# Mutating an antibody Fv against a helix-turn-helix protein

The target was a helix-turn-helix domain-containing protein from Enterobacteriaceae, possibly just one domain of it.

Target sequence (residues named without a prefix): MAASPDIIKNNLEAIWELPENERSQISVFKFILSRSSISRSSLNKVLKDLNDGGYINIHRGKLLNIKNLPLKY

Starting Fv (heavy chain H: and light chain L:, each numbered sequentially): VH: QVHLEESGGGLVKPGGSLRLSCVASGFTFSDYFMSWIRQAPGKGLEWLSYIGRTGRFISNADSMKGRFTISRDNARSSLYLQVHSLRVEDTAVYYCARLDLFVETAVIVLRHWGQGTLVTVSS VL: QSALTQPPSASGTPGQRVTISCSGSSSDTGIRSVHWYQQLPGTAPKLLIYSNSNRPSGVPDRFSGSRSGTSASLAISGLRSEDEADYYCAALDSSGTYTVFGTGTKVTVL

Modelled complex:
């Protein structure tokens, strides 16, 4: 219901749409946590799964790359 | 210096269509998310849509579903809202707005607004 | 869309402090960041406060915002006649997908 994978996917796509100079300065966690009711632990698990699967690349909390996100994760 | 100029409003009959435009100046349009918001006469603000800087990210309010389409043309520094199947309850001032990122709080906020264009839907 | 609840009106005399509440219909109005807009008669809204308590450049410090538990508040200290306007809070919905505005508060300066 609340913290669905679609919410996380939409927020990652929003971050990716930011100019690189802004994207490189913001925390992915802070951005998503400030915009949704997901717990930090749930968010960490989803982001880890996406990163391990090669769908995103996060380094020091910043989104470096995004590929074709799956409909489910 | 940021300037947003809406146009394309007017009087239209129920069932009709309009294309609203917002021309931006004073900033690099292609670097910003944009939004449409409306306000019926004597009523509050209603958010309609966000569009990302490339046009690939779009988030729409449920009230837009099937009838309103947001788009942008970065070469012309212009934001659009195509409105179809208009109803009397769609009568409102339609505002275009630029979203700004505040890095320290990691929030995107409707910071700069145009003056709006009035759409009147009446028989 | 659900709306954030605000009182329909508030009033004060010049120099007084007026506060406007904003509460969510969701179980967690820690929807995390609340923003406030001022709409002077016949004009577009103007951002007053972002992320609960931050003032953008050009907004006088007599405007302040706060959040406690499930509600947020805008305070106008040293009320002036030019503060007569409609005020709206805003936040993202529970999904974090789209903006929800408050119902609006008309401030009258007596």
């Amino acid at each position: 219901m609340a913290a669905s994978p679609d919410i996380i996917k939409n927020n990652l796509e929003a971050i990716w749409e930011l100019p690189e100079n802004e994207r490189s300065q913001i925390s992915v966690f802070k951005f998503i946590l400030s915009r949704s009711s997901i717990s930090r632990s749930s968010l960490n698990k989803v982001l880890k799964d996406l990163n391990d699967g090669g769908y995103i690349n996060i380094h020091r909390g910043k989104l470096l790359n995004i590929k074709n996100l799956p409909l489910k994760y | 210096q940021v300037h947003l100029e809406e146009s394309g409003g007017g009087l239209v009959k129920p069932g009709g269509s309009l294309r609203l435009s917002c021309v931006a100046s004073g900033f690099t349009f292609s670097d910003y998310f944009m939004s449409w918001i409306r306000q019926a006469p004597g009523k509050g603000l209603e958010w309609l849509s966000y569009i990302g800087r490339t046009g690939r990210f779009i988030s729409n309010a449920d009230s837009m579903k099937g009838r309103f389409t947001i788009s942008r043309d970065n070469a012309r520094s212009s934001l659009y809202l195509q409105v179809h199947s208009l109803r009397v309850e769609d009568t409102a001032v339609y505002y275009c707005a630029r979203l700004d990122l505040f890095v320290e709080t990691a929030v995107i906020v409707l910071r700069h607004w145009g003056q709006g264009t009035l759409v009147t839907v009446s028989s | 869309q659900s709306a954030l609840t605000q009182p329909p009106s508030a009033s004060g005399t010049p120099g007084q402090r007026v506060t406007i509440s904003c509460s969510g219909s969701s179980s967690d109005t820690g929807i995390r960041s609340v923003h406030w807009y001022q709409q002077l008669p016949g004009t577009a809204p103007k951002l007053l406060i972002y992320s609960n308590s931050n003032r953008p450049s050009g907004v006088p410090d007599r405007f302040s915002g706060s959040r406690s538990g499930t509600s947020a508040s805008l305070a106008i200290s040293g009320l002036r006649s030019e503060d007569e306007a409609d005020y709206y809070c805003a936040a993202l919905d529970s999904s974090g997908t789209y903006t929800v505005f408050g119902t609006g508060t008309k401030v009258t300066v007596l």

Every structure and outcome here was computed, not measured in an assay.

## H:E104D

The H:E104D substitution was predicted to be neutral with respect to affinity. H:Glu104, in CDR-H3, hydrogen-bonded to the target's Lys30 through its backbone, and aspartate did the same. A main-chain contact would hardly be expected to notice a shorter side chain. The parent sequence was kept.

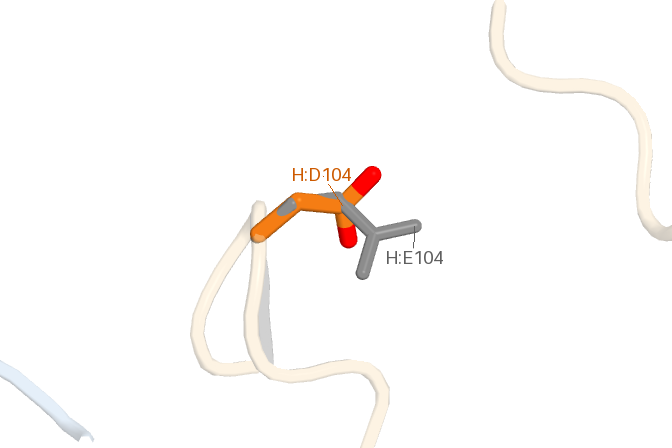
H:E104D, with the old side chain gray and the new one orange; target residues are blue in close-ups, but none is near enough to appear here. These views use one predicted model apiece and draw its polar contacts as dashes; the text counts only contacts that most of the models share.

## L:I31T + L:S94G

L:I31T + L:S94G made for an essentially unchanged binder in the prediction. In CDR-L1, L:Ile31 had grazed Ser34, whereas threonine hydrogen-bonded to the Ser36 backbone. In CDR-L3, L:Gly94 formed a main-chain hydrogen bond with Ser37, which serine had only brushed. L:Gly96 also bonded to Arg35, while H:Phe57 lost Asn10. The new polar contacts brought no net benefit, and neither mutation was retained.

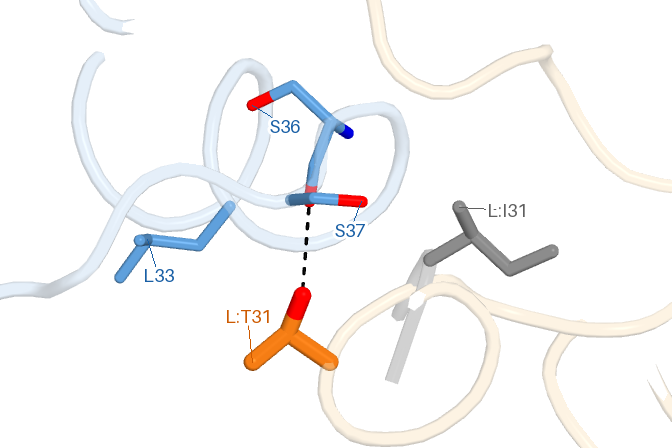
L:I31T near Leu33, Ser36 and Ser37, with the old binder superposed on the new pose.

## H:F33A

Versus the parent sequence, H:F33A was predicted to bind worse. The CDR-H1 ring had rested against Ala14, Glu17 and Leu18, where a target helix runs into a loop. With alanine, the complex could not be placed reliably. A methyl group presumably left too much of that surface uncovered, and phenylalanine stayed.

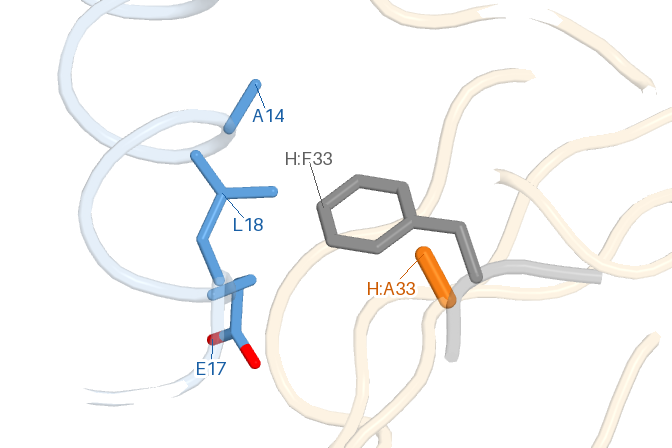
H:F33A beside Ala14, Glu17 and Leu18.

## L:R32D

The L:R32D mutant was modelled to be about as good a binder as the parent sequence. The CDR-L1 arginine had skimmed Leu33, Ser34, Ser36 and Ser37, and aspartate skimmed only Leu33. Tolerance of a charge reversal suggested that little depended on this side chain. The mutation was not kept.

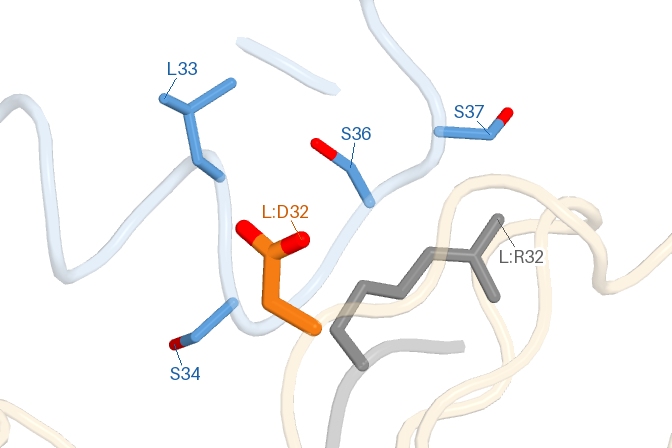
L:R32D near Leu33, Ser34, Ser36 and Ser37.

## H:G55D + H:R56G

The computed verdict on H:G55D + H:R56G was that the pair was inconsequential. Both CDR-H2 residues had sat at the fringe of Glu17, and neither replacement held a persistent contact. H:Thr54 lost a hydrogen bond to Glu17 and H:Phe57 slipped off Asn10, apparently at little cost. The parent sequence stood.

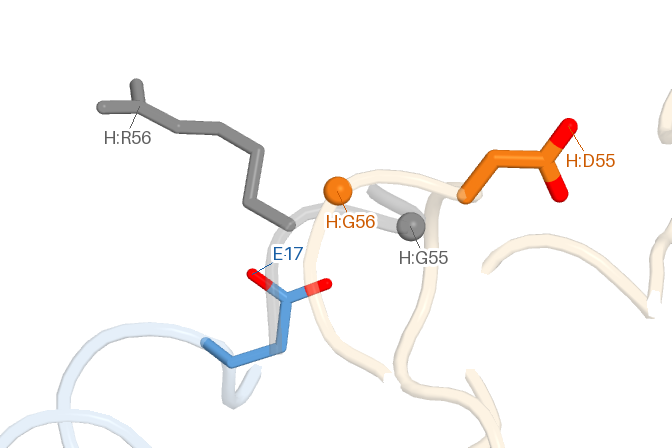
H:G55D + H:R56G near Glu17.

## H:V103F

The H:V103F substitution reduced predicted affinity. The CDR-H3 valine had nestled against Gln25 and Ile26, and the mutant gave no trustworthy pose. A compact, branched side chain may fit where a ring is too bulky, although no clash could be established. Valine was retained.

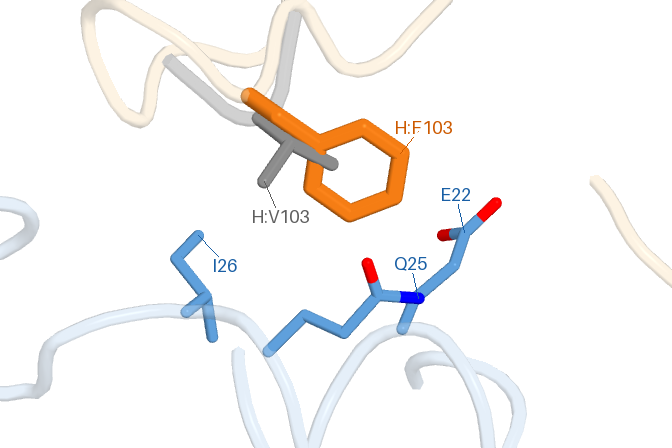
H:V103F beside Glu22, Gln25 and Ile26.

## H:F33E + L:L92E

H:F33E + L:L92E made for a worse binder in the model. H:Phe33 had covered Ala14, Glu17 and Leu18, while L:Leu92 in CDR-L3 had leaned on Arg35. The mutant's binding mode was unresolved. Trading the ring for a carboxylate beside Glu17 was a plausible cause, but the two effects could not be separated. Both mutations were dropped.

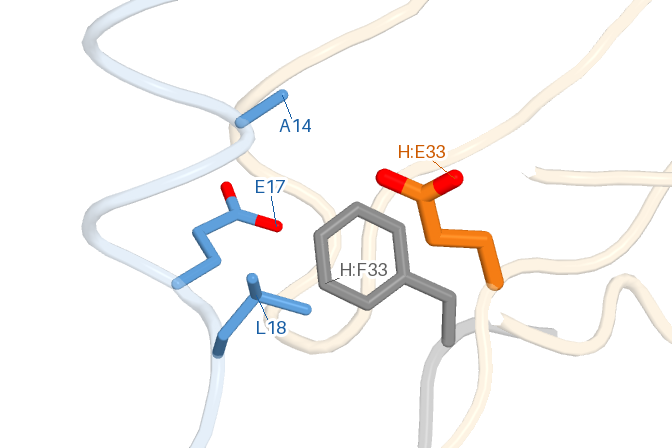
H:F33E beside Ala14, Glu17 and Leu18.

## H:A106L

H:A106L was predicted to bind better than the parent sequence. The CDR-H3 alanine had touched Lys30 and Phe31; leucine kept both and reached Ile26, probably burying more nonpolar surface.

The rest of the interface adjusted too. L:Ser94, L:Ser95 and L:Gly96 gained backbone hydrogen bonds to Ser37, Asn11 and Arg35, respectively. H:Val103 gave up Ile26, H:Glu104 its bond to Lys30, and H:Phe57 its contact with Asn10. This mutant became the parent sequence.

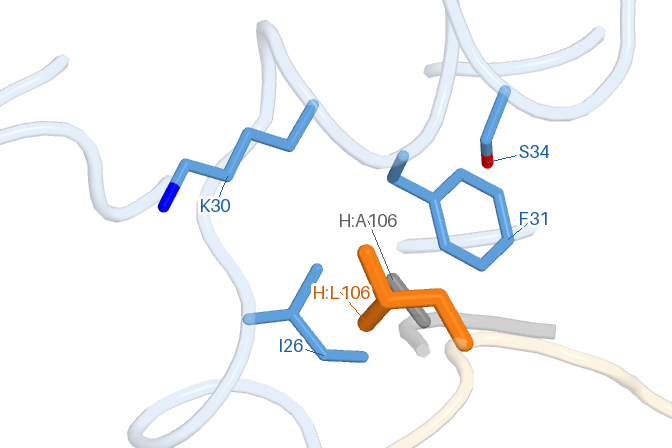
H:A106L among Ile26, Lys30, Phe31 and Ser34.

## H:F33L

The H:F33L mutant was computed to be a far worse binder than the parent sequence and was discarded. With leucine replacing the ring that lay over Ala14, Glu17 and Leu18, no dependable pose emerged. Taken with the alanine and glutamate results, this suggested that hydrophobicity alone was insufficient and that the site needed a broad, flat side chain.

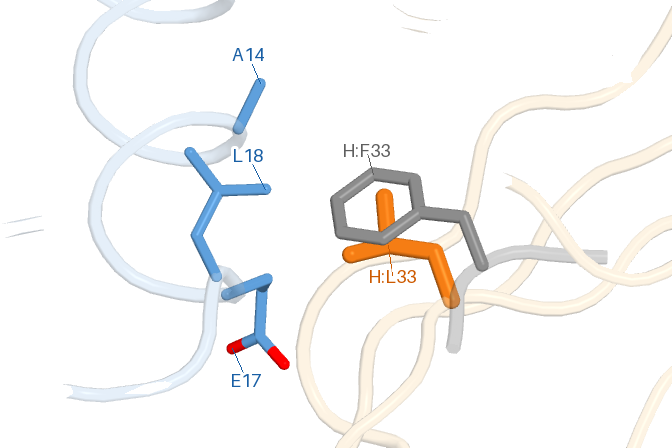
H:F33L beside Ala14, Glu17 and Leu18.

## H:F102Y + H:I108F

By prediction, H:F102Y + H:I108F was beneficial. Both lay in CDR-H3, where position 102 made no lasting target contact with either ring. H:Ile108 had met only Phe31, but phenylalanine spanned Leu18, Phe31 and Arg35. Elsewhere, H:Arg56 settled against Glu13 and Glu17, H:Phe57 regained Asn10, and L:Arg32 left Arg35.

The wider packing at position 108 was the likelier explanation, though neither mutation was tested alone. Both entered the parent sequence.

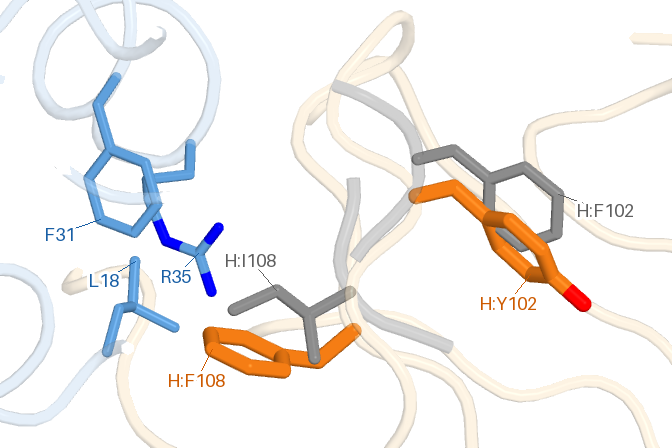
H:F102Y + H:I108F, with Leu18, Phe31 and Arg35.

## H:R53N + H:F57S

The H:R53N + H:F57S substitutions sharply reduced predicted affinity. In CDR-H2, H:Arg53 had hydrogen-bonded with Glu17 and lain along Glu17, Leu18 and Pro19, despite the like charge of nearby Arg23. H:Phe57 had covered Asn10, Glu13, Ala14 and Glu17 on the helix.

The mutant could not be positioned with confidence. Small polar side chains probably forfeited much of that packing, but the loss could not be assigned to either one. The pair was rejected.

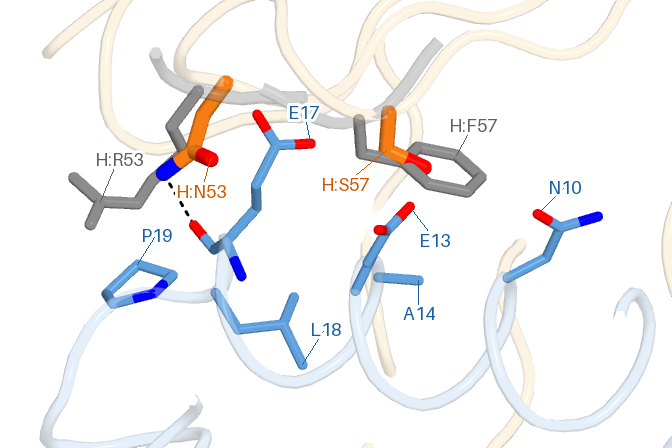
H:R53N + H:F57S along Asn10, Glu13, Ala14, Glu17, Leu18 and Pro19.

## H:D31Y + L:S95I

H:D31Y + L:S95I made for a much worse predicted binder. In CDR-H1, tyrosine merely brushed Pro19, as aspartate had. L:Ile95 met Met1 and Ile7 but lacked the serine's backbone hydrogen bond to Asn11. H:Arg56 lost its packing and salt bridge with Glu13, and H:Val103 lost Gln25, while L:Arg32 gained Arg35 and Ser36 and L:Thr97 gained Asn10.

The lost polar contacts may have mattered, but this mixed exchange did not clearly explain so large a drop. Neither mutation was kept.

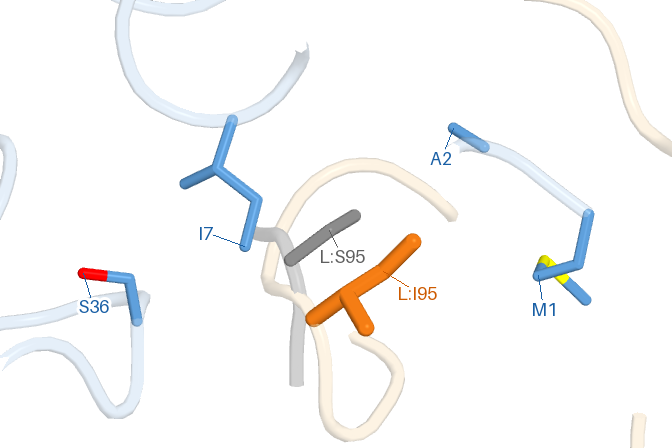
L:S95I near Met1, Ala2, Ile7 and Ser36.

## H:F57L + L:L92D

Relative to the parent sequence, H:F57L + L:L92D was expected to bind worse. H:Leu57 still touched Glu13, Ala14 and Glu17, but lost Asn10 and the backbone bond to Glu17. H:Gly55 and H:Arg56 also lost their backbone bonds to Glu17, and H:Arg56 its packing on Glu13. L:Asp92 replaced leucine's packing against Arg35 with a salt bridge, and L:Thr97 picked up Asn10.

The new ion pair may not have compensated for a loosened CDR-H2, or may itself have been a poor trade. The parent sequence stayed.

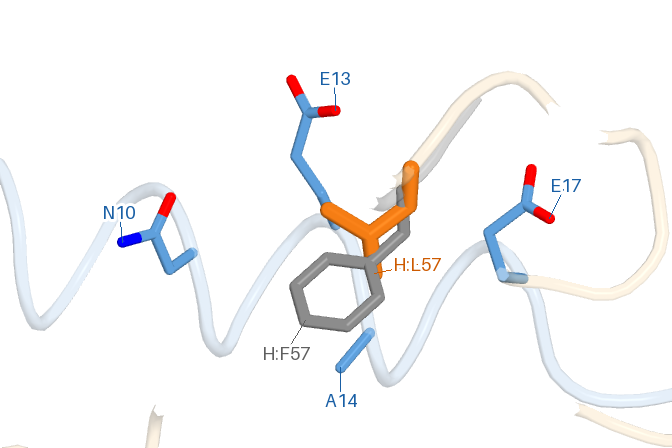
H:F57L against Asn10, Glu13, Ala14 and Glu17.

## H:L101F

The H:L101F mutant was a better binder than the parent sequence, according to the prediction. The CDR-H3 leucine had contacted Leu18 and Glu22. Phenylalanine kept Leu18 and exchanged Glu22 for Ile26 and Phe31, joining the hydrophobic patch already engaged by H:Leu106 and H:Phe108. The ring probably filled that patch more completely, and it was carried forward.

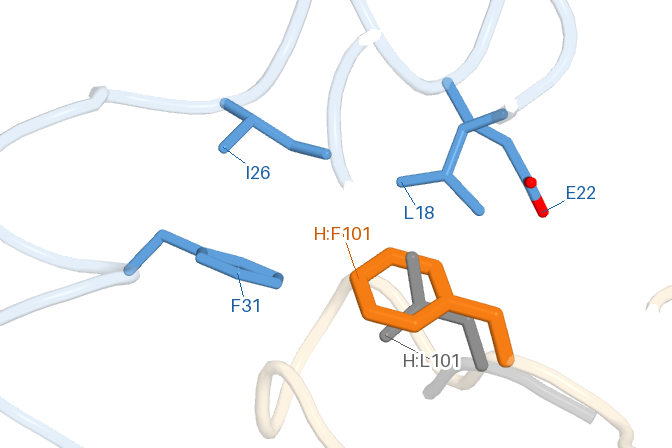
H:L101F among Leu18, Glu22, Ile26 and Phe31.

## L:R32K

L:R32K was computed to be inconsequential. Arginine had by then acquired a hydrogen bond to the Ser36 backbone. Lysine preserved it, added one to the Leu33 backbone and lay against Ser34, while H:Arg53 swapped a bond with Glu17 for one to the Leu18 backbone. As with aspartate earlier, position 32 seemed permissive, and arginine remained.

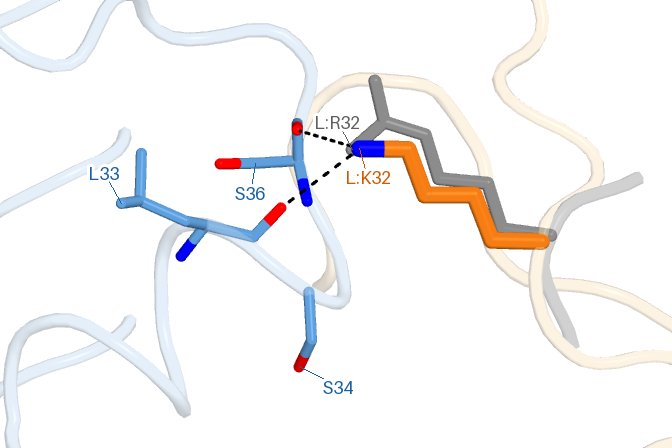
L:R32K beside Leu33, Ser34 and Ser36.

## H:R56Y

The H:R56Y substitution left predicted affinity about the same. Tyrosine preserved arginine's packing against Glu13, Trp16 and Glu17 and its backbone bond to Glu17, but lost the Glu13 salt bridge and a hydrogen bond to the Lys67 backbone. H:Arg53 gained a bond to the Leu18 backbone and lost its packing on Glu17. As the earlier glycine mutant had hinted, the charge appeared dispensable. The mutation was not adopted.

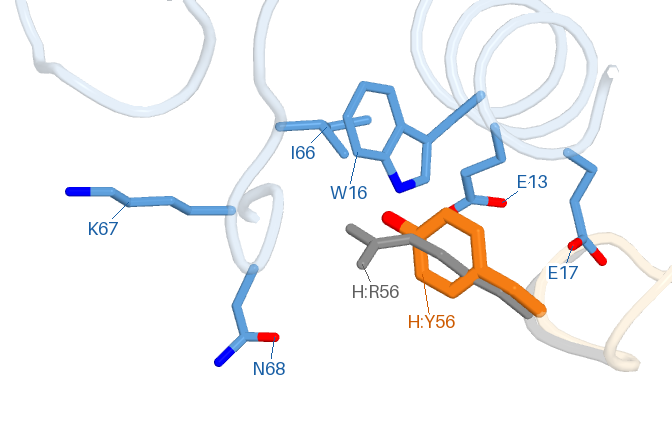
H:R56Y with Glu13, Trp16, Glu17, Ile66, Lys67 and Asn68.

## H:T54N

H:T54N made for a binder that was, in the model, no different from the parent sequence. The CDR-H2 threonine had bonded to Glu17 through both backbone and side chain; asparagine kept only the backbone bond, and H:Arg53 lost its own backbone bond to Glu17. The surrounding network probably had enough redundancy to absorb this. Threonine stayed.

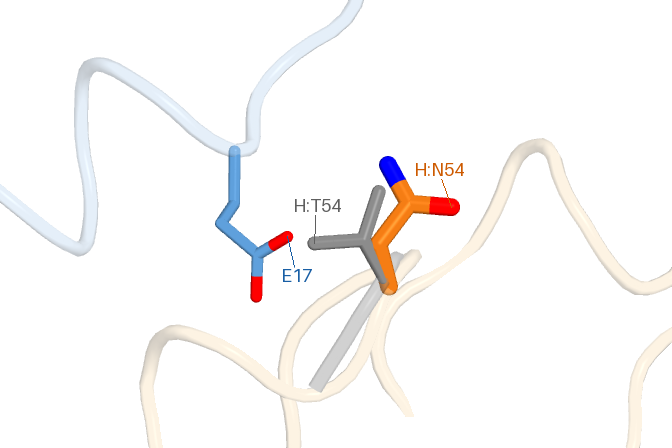
H:T54N beside Glu17.

## What the target wants from a binder

The best design carried H:L101F + H:F102Y + H:A106L + H:I108F. It was predicted to bind far better than the starting Fv, with a confidently modelled interface.

Final sequence: VH: QVHLEESGGGLVKPGGSLRLSCVASGFTFSDYFMSWIRQAPGKGLEWLSYIGRTGRFISNADSMKGRFTISRDNARSSLYLQVHSLRVEDTAVYYCARLDFYVETLVFVLRHWGQGTLVTVSS VL: QSALTQPPSASGTPGQRVTISCSGSSSDTGIRSVHWYQQLPGTAPKLLIYSNSNRPSGVPDRFSGSRSGTSASLAISGLRSEDEADYYCAALDSSGTYTVFGTGTKVTVL

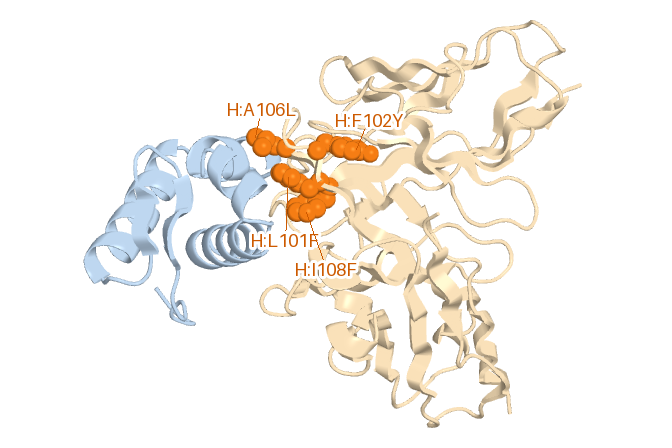
The final complex, with the target pale blue, the binder pale orange and side chains that differ from the start as orange spheres.

The predictions favored large nonpolar CDR-H3 side chains over the target's Leu18, Ile26 and Phe31: phenylalanine at H:101, leucine at H:106 and, on the evidence of a double mutant, phenylalanine at H:108. Bulk was not welcome everywhere, since H:103, beside Glu22 and Gln25, preferred valine to phenylalanine.

On the helix from Asn10 to Glu17, they favored keeping the ring of H:Phe33, for which even leucine was a poor substitute. H:Arg53 and H:Phe57 also looked worth preserving, though they were changed only in pairs. CDR-H2 held Glu17 largely through backbone hydrogen bonds, and CDR-L3 used its backbone similarly at Asn11, Arg35 and Ser37, with L:Leu92 against Arg35.

The tested changes at L:32, H:54, H:56 and H:104 made little difference, and extra polar contacts alone did not promise a gain. The predictions argued against shrinking the side chains over the helix, and gave no support to acids at L:92 or to pairing larger residues at H:31 and L:95. Above all, they favored filling the hydrophobic patch while leaving the hold on the helix intact.